Q: A glutamate in one loop of the target, a DUF6978 family protein from Paenibacillus, faces the light chain of an antibody Fv.

The target: MLSQDEVDYLLSLIKILTDSKGIKLPIPGESLELQLHGKDDREKFIIDVNRKGTINVKKCTFQTRHQKSIVLLRLDLSGSPHRNPNGDVIQCPHLHIFKEGYGTSWAYPIDDKIFSDVDNLAQALKDFLLYNHVEEPYPAIMQIQTLI

The starting Fv: VH: EVQLQESGPSLVKPSQTLSLTCSVTGDIFIGYQLSWIRKFPGNKLEYMGYITLIGITYYHPSLKSRISITRDTSKNQHYLQLSSVTTEDTATYYCANYPLYYWGEGTLVTVSA VL: DIVLTQSPATLSVTPGDSVSLSCRASQSISDYLHWYQQKSHESPRLLIKYATTLVSGIPSRFSGSGSGTDFTLSINSVETEDFGMYFCQQSFTRPRTFGGGTKLEIK

This is the structural model for those sequences.
């Protein structure tokens, strides 16, 4: 289990996408994993883009993970409200942030100046990459139109 | 509610060191990387550099011999030092988060003999 | 360094007019072009990021277009609060650079 100081360090690192090739957003029923590493550091990260189900194309989740088993940060663009450990209910879109002893059980409203177009998955991914200090420029992000 | 506020002297003599402080409140992810930007008379903007939470810096190549950006994480403060100033360094200095969503109010620094 | 050239330097209009401001890059910067507004005695305010994406809280009369080297900020039906300076800024490569600005003023 990571300490809060370790997580704060990992979140503060400038990160680099390992693959410079274009990013194809997942179609329904698929997910996308982006591999990253810390700039001037041996730490490795994964960002997951999750599109569950063939009929729900609006439910996307972005996650930053350390060593694939530990979620540091998760952006929920749509879906059910989240109940925090203190009982507060946080509507989507919201951001889950790792807290020592709680994992990602704490969620917060997003800053809508930072995440300015939550209905555009390509833009939301770009905003999430930037929020995680991923060094620009990014590979082209290609959106595949989903049929109902 | 993110707030950034610059502070420091408004008048500096040539050859001295310009020193400014940026105080940050609000979202902790906004404070992970802080930038300094200046606006010259005539409305030219220059991106001077940044510092991360763990002290990694980037400086504009034209300033690299004179600029220092440091931080005090216990105070949520970031500092700009620019040495050997001339009248050409007269500008309004801003701190801003990376990638420039939030800006401080700016502080005018005049360099004159 | 990537040079951003903004034109015109000054644009005089009457409230209600629609206007377009130009920013041209010395080399391709893909869509890594951002637009700021700065009113007198205020700090810059981000309007458009990545050439076309309107920032939350910015009026819908602002829009951006372009890619590569040629970019446009459009204001549909200028309001009195819109007068001031407009700057473009690129984040494609270091050092990050700003354009020289366009002053939007009342005719």

How does the antibody sit?

A: That glutamate, E136, hydrogen-bonds to L:Y50 and pairs with L:R96, while the heavy chain covers a largely hydrophobic patch around L11, I14 and L130. H: and L: mark the antibody's heavy and light chains, each numbered sequentially; unprefixed residues are the target's. Every structure and binding outcome here comes from computation rather than experiment.

Q: The first trial combines H:F29I, H:Y101W and L:S56T. Improvement or regression?

A: A predicted regression, so the start remains the reference. In CDR-H1, isoleucine keeps L11 and Y131 but trades L73 for I97 and a backbone hydrogen bond to H133. H:W101 reaches L130, and L:T56 stays against D112. Losing the phenyl ring may matter, but no change is isolated.

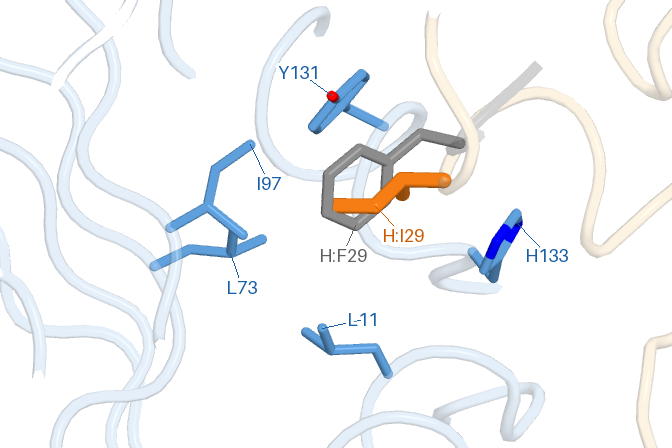
H:F29I near L11, L73, Y131 and H133, with the old side chain gray, the new one orange and target residues blue. Throughout, dashed lines are the polar contacts of just the one model drawn; some don't hold up in repeat predictions, and the text doesn't count them.

Q: Verdict on L:R94K?

A: Beneficial, by prediction, and it becomes the reference. Both side chains at this CDR-L3 position form a salt bridge with E135 while lying near the like-charged K39, so the contacts do not explain the gain.

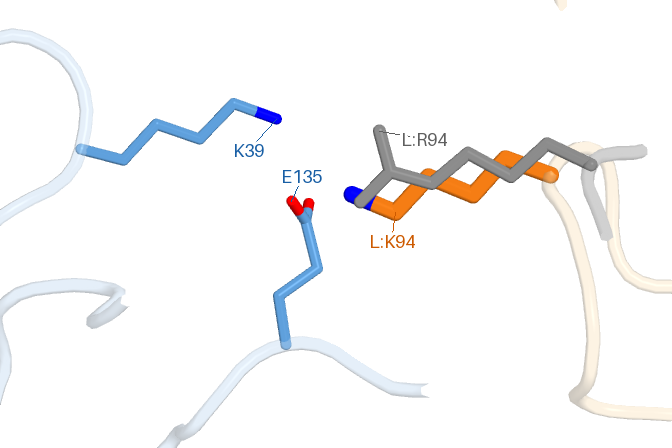
L:R94K with K39 and E135.

Q: What happens to binding with L:Y50V?

A: It is expected to drop sharply, and the complex can no longer be modelled reliably. The CDR-L2 tyrosine lies against K126 and E136 and hydrogen-bonds to the latter. Valine presumably fails because it has neither the reach nor the hydroxyl.

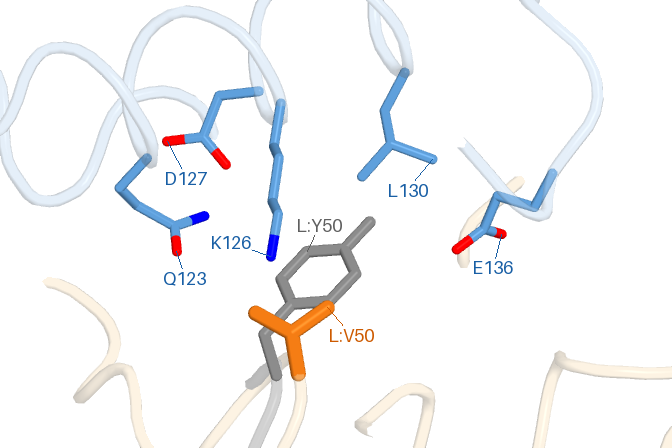
L:Y50V amid Q123, K126, D127, L130 and E136.

Q: Is H:L53W with L:S56F harmful or helpful?

A: Neither, the prediction suggests, so the reference stays. Tryptophan in CDR-H2 rests on D8 and S12 as leucine does. L:F56 still touches D112 but lacks serine's hydrogen bond. Both positions seem to accept bulk, unless the effects cancel.

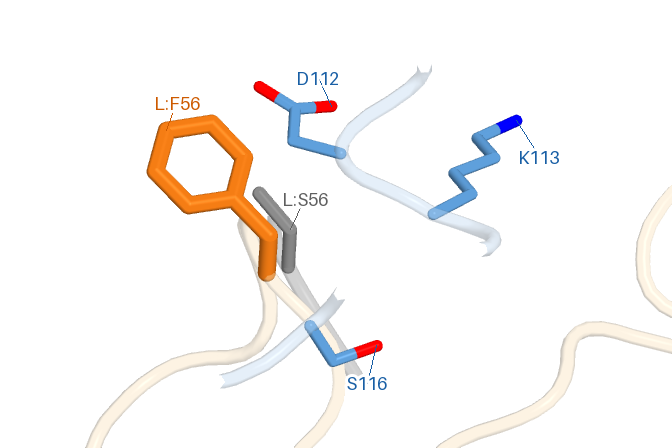
L:S56F beside D112, K113 and S116.

Q: Does L:S91T improve on the reference or fall behind?

A: It is predicted to perform on par and is not kept. The CDR-L3 serine hydrogen-bonds to E136, whereas threonine only grazes it. That bond seems dispensable, perhaps because L:Y50 also holds the glutamate.

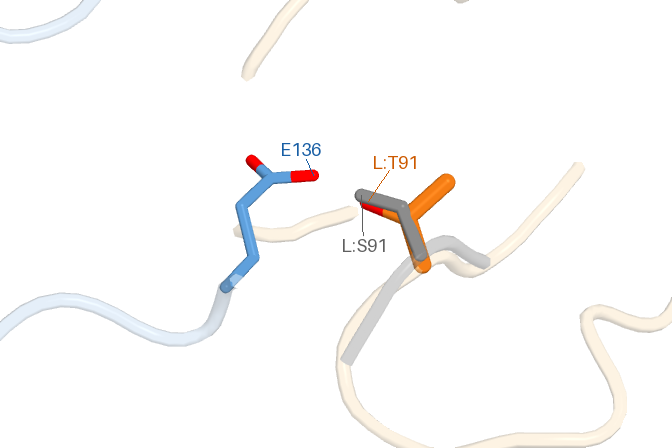
L:S91T next to E136.

Q: And the verdict on L:F92L?

A: Detrimental, as modelled. Leucine still meets P137 from CDR-L3, but L:Y50 no longer lies against E136, nor H:Y50 against I14. Aromatic rings often stack well on proline, and leucine's branched shape may seat the antibody less snugly.

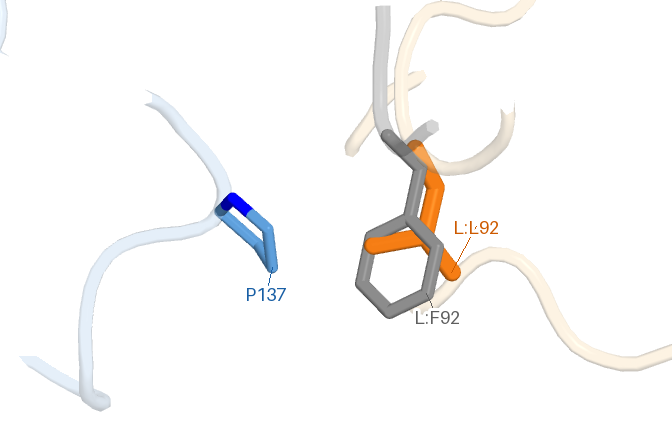
L:F92L against P137.

Q: Where does binding go with H:I54L, H:Y98I and H:Y102F?

A: Likely far down, with no dependable model of the complex. In the reference, H:I54 touches Y9, while in CDR-H3 H:Y98 covers L130 and H:Y102 hydrogen-bonds to D111. Losing one tyrosine's ring or the other's hydroxyl could be costly, but the blame cannot be divided.

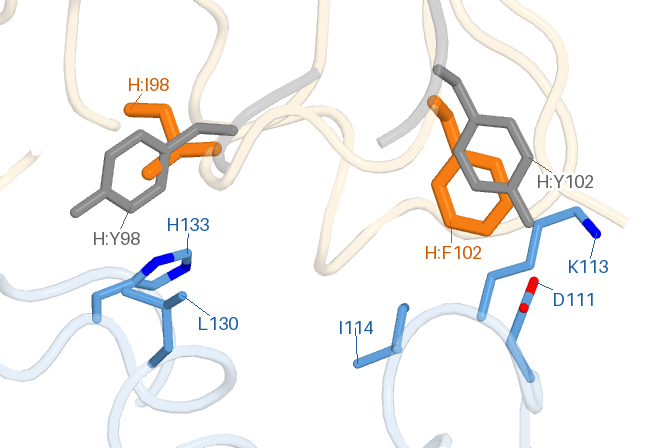
H:Y102F and H:Y98I near D111, K113, L130 and H133.

Q: Do L:S56G and L:S91E help or harm?

A: They are predicted to harm greatly, leaving the binding arrangement uncertain. The serines' hydrogen bonds to D112 and E136 go, yet earlier trials tolerate losing each. Placing a negative charge beside E136 is the likelier problem, though glycine could also loosen its loop.

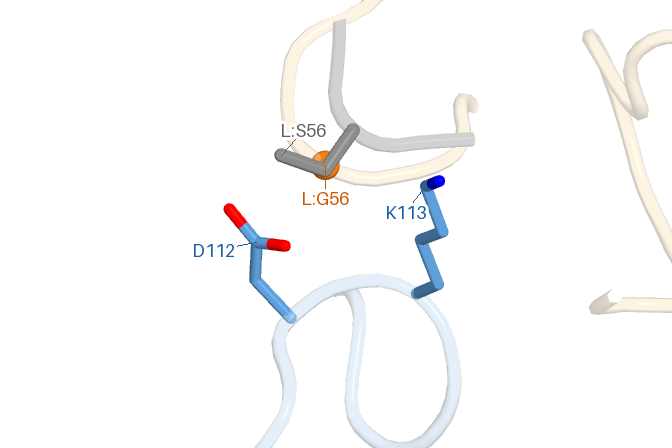
L:S56G by D112 and K113.

Q: Is H:I54G with L:F92Y an advance or a setback?

A: A predicted advance, and both enter the reference. Glycine gives up Y9 and just brushes S12, while tyrosine keeps a ring on P137. CDR-H1 also shifts, with H:I30 gaining L11 and a backbone hydrogen bond to H133. Trimming CDR-H2 may let the heavy chain settle differently, but either change could be responsible.

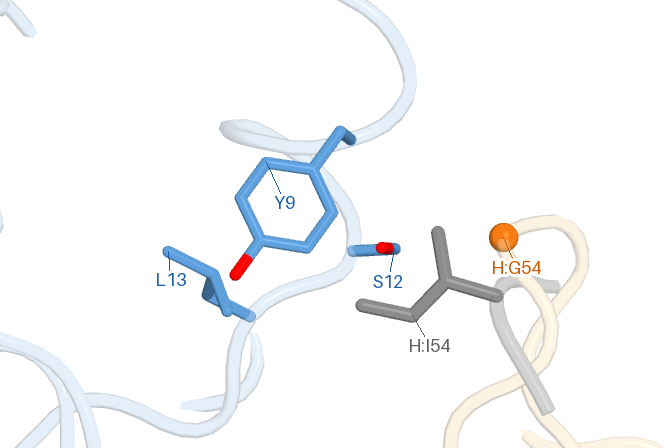
H:I54G near Y9, S12 and L13.

Q: What is the verdict on H:I30T, L:Y92R and L:K94E?

A: Strongly detrimental, by prediction. Threonine loses the isoleucine's hydrophobic contacts with L11, I97 and Y131. L:R92 still touches P137, but L:E94 forfeits the E135 salt bridge and finds no stable partner. Both the added polarity and the charge reversal are plausible causes.

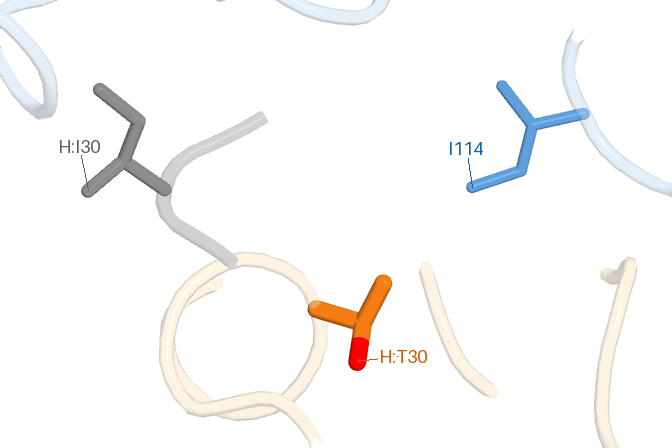
H:I30T near I114, with the old binder laid onto the new pose.

Q: What do H:Q33L, H:P99G and L:V55L do to binding?

A: It likely goes up, and this becomes the reference. In CDR-H1, leucine drops glutamine's hydrogen bond to H133 but stays against it and adds I14. H:G99 and L:L55 ease away from L130 and K113, respectively. H:F29 returns to L11 and L73, H:Y32 hydrogen-bonds to D8, and H:I30 loses L11 and H133. Better hydrophobic cover of I14 is a reasonable explanation, though not an isolated one.

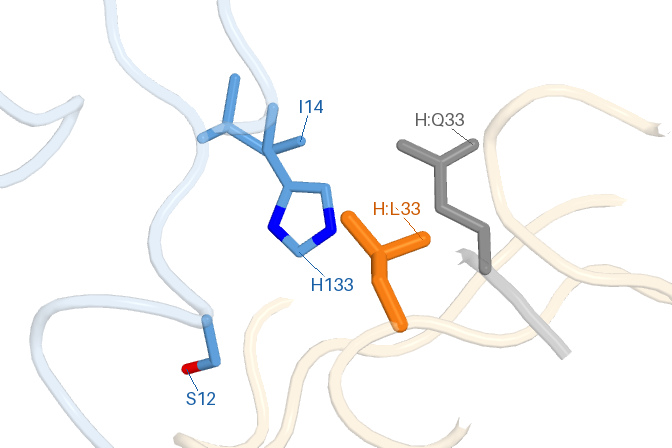
H:Q33L among S12, I14 and H133.

Q: Are H:F29R, H:Y98L and L:Y32Q harmful or helpful?

A: Harmful, the modelling suggests. Arginine hydrogen-bonds to Y131 but leaves L11 and L73, and H:L98 loses I14. In CDR-L1, glutamine preserves the tyrosine's contacts and adds a hydrogen bond to E136, so the heavy chain's hydrophobic losses look more suspect.

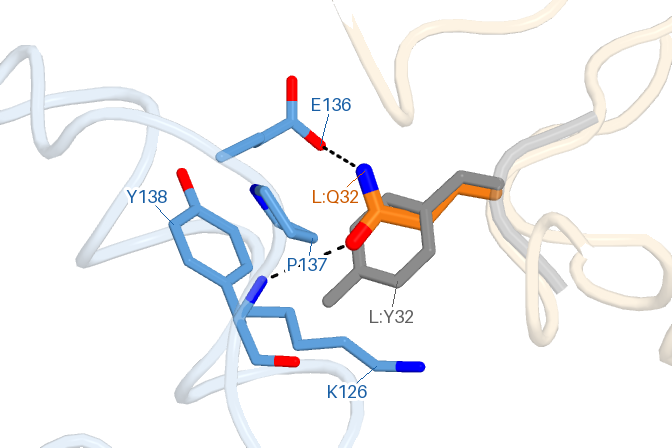
L:Y32Q with K126, E136, P137 and Y138.

Q: Improvement or regression for H:L33N, H:Y98K and H:Y102P?

A: A large predicted regression. Both H:N33 and H:K98 let go of I14, although the lysine hydrogen-bonds to the L130 backbone. H:P102 loses D111, K113 and I114. Polar groups probably suit the hydrophobic patch poorly, and proline may also distort CDR-H3.

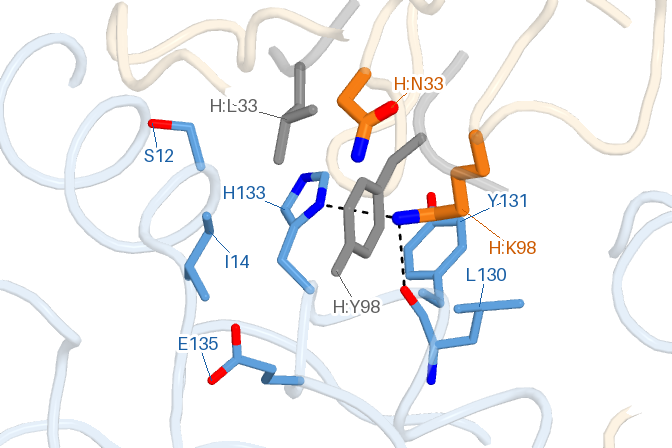
H:Y98K and H:L33N around I14, L130 and H133.

Q: Verdict on H:F29D, L:D31T and L:Y32I?

A: Predicted to be very detrimental. Aspartate hydrogen-bonds to Y131 but abandons L11 and L73. L:T31 cannot keep the salt bridge with K126, and L:I32 retains P137 while losing E136 and the hydrogen bond to the Y138 backbone. Any of these losses could contribute.

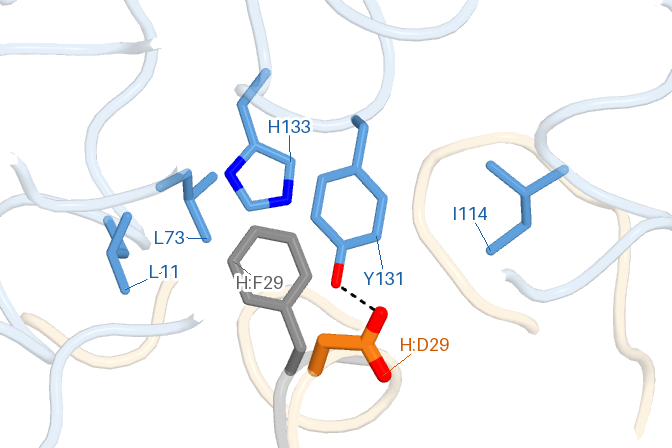
H:F29D near L11, L73 and Y131.

Q: How does binding respond to H:Y32W, L:Y32I and L:Y92D?

A: It likely falls steeply, and no trustworthy pose emerges. The changes remove the hydroxyl that bonds to D8 and both rings against P137, while adding an acid near an already acidic loop. L:Y32I again appears in a poor variant, but never alone.

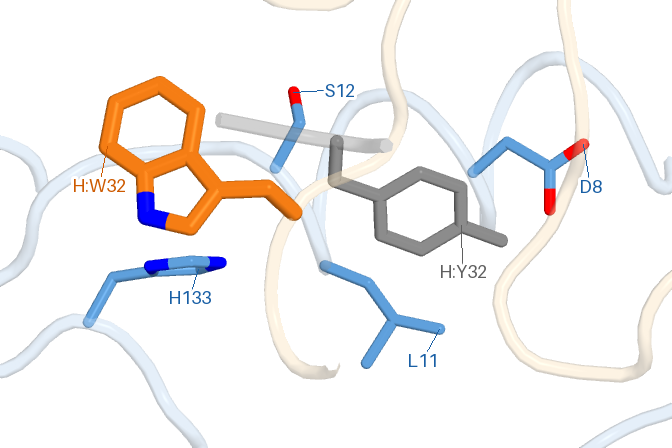
H:Y32W beside D8, L11, S12 and H133.

Q: Harmful or helpful: H:Y50V, L:S91N and L:Y92M?

A: Neither, by prediction, so the reference stands. Valine in CDR-H2 loses I14, but H:Y58 moves onto it, perhaps compensating. L:N91 maintains the hydrogen bond to E136, and L:M92 stays on P137, suggesting that a ring there is not essential.

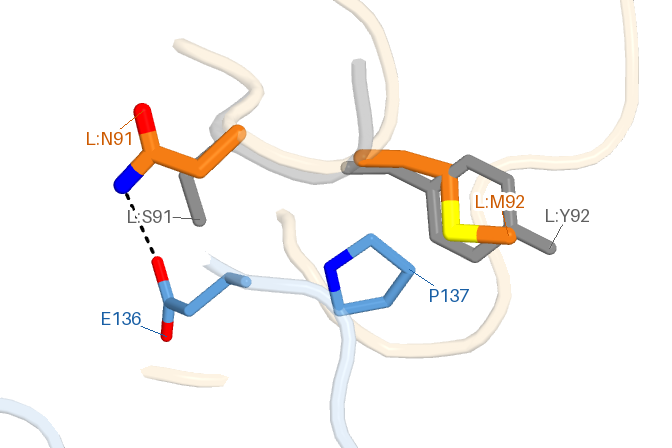
L:Y92M and L:S91N by E136 and P137.

Q: Which design comes out best?

A: The one carrying H:Q33L, H:I54G, H:P99G, L:V55L, L:F92Y and L:R94K. It is predicted to bind far better than the start, with a confidently modelled interface.

Its sequence: VH: EVQLQESGPSLVKPSQTLSLTCSVTGDIFIGYLLSWIRKFPGNKLEYMGYITLGGITYYHPSLKSRISITRDTSKNQHYLQLSSVTTEDTATYYCANYGLYYWGEGTLVTVSA VL: DIVLTQSPATLSVTPGDSVSLSCRASQSISDYLHWYQQKSHESPRLLIKYATTLLSGIPSRFSGSGSGTDFTLSINSVETEDFGMYFCQQSYTKPRTFGGGTKLEIK

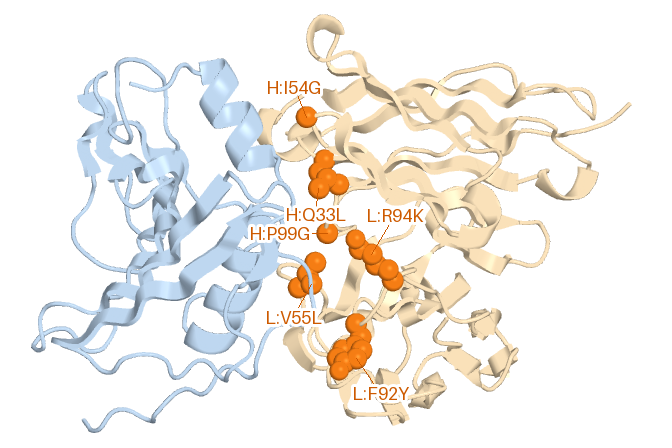
The whole final complex, with the target pale blue, the binder pale orange and side chains that differ from the start as orange spheres.

Q: What does this target want from a binder?

A: The predictions favor hydrophobic cover from the heavy chain: H:F29 on L11, L73 and Y131, H:L33 on I14 and H133, and H:Y98 on I14, L130 and H133. Tyrosines supply both surface and hydrogen bonds, with H:Y32 at D8, H:Y102 at D111, L:Y32 at the Y138 backbone and, best supported, L:Y50 at E136. P137 suits a ring at L:92, with methionine apparently tolerable. Charges are paired, L:K94 with E135, L:D31 with K126 and L:K49 with D127, though the last is never varied. H:53 and L:56 appear permissive, and H:54 and H:99 can be glycine.

The predictions disfavor valine at L:50, leucine at L:92, charged or polar replacements on the hydrophobic patch, and acids facing E135 and E136. The last two warnings rest on combined changes and are less certain.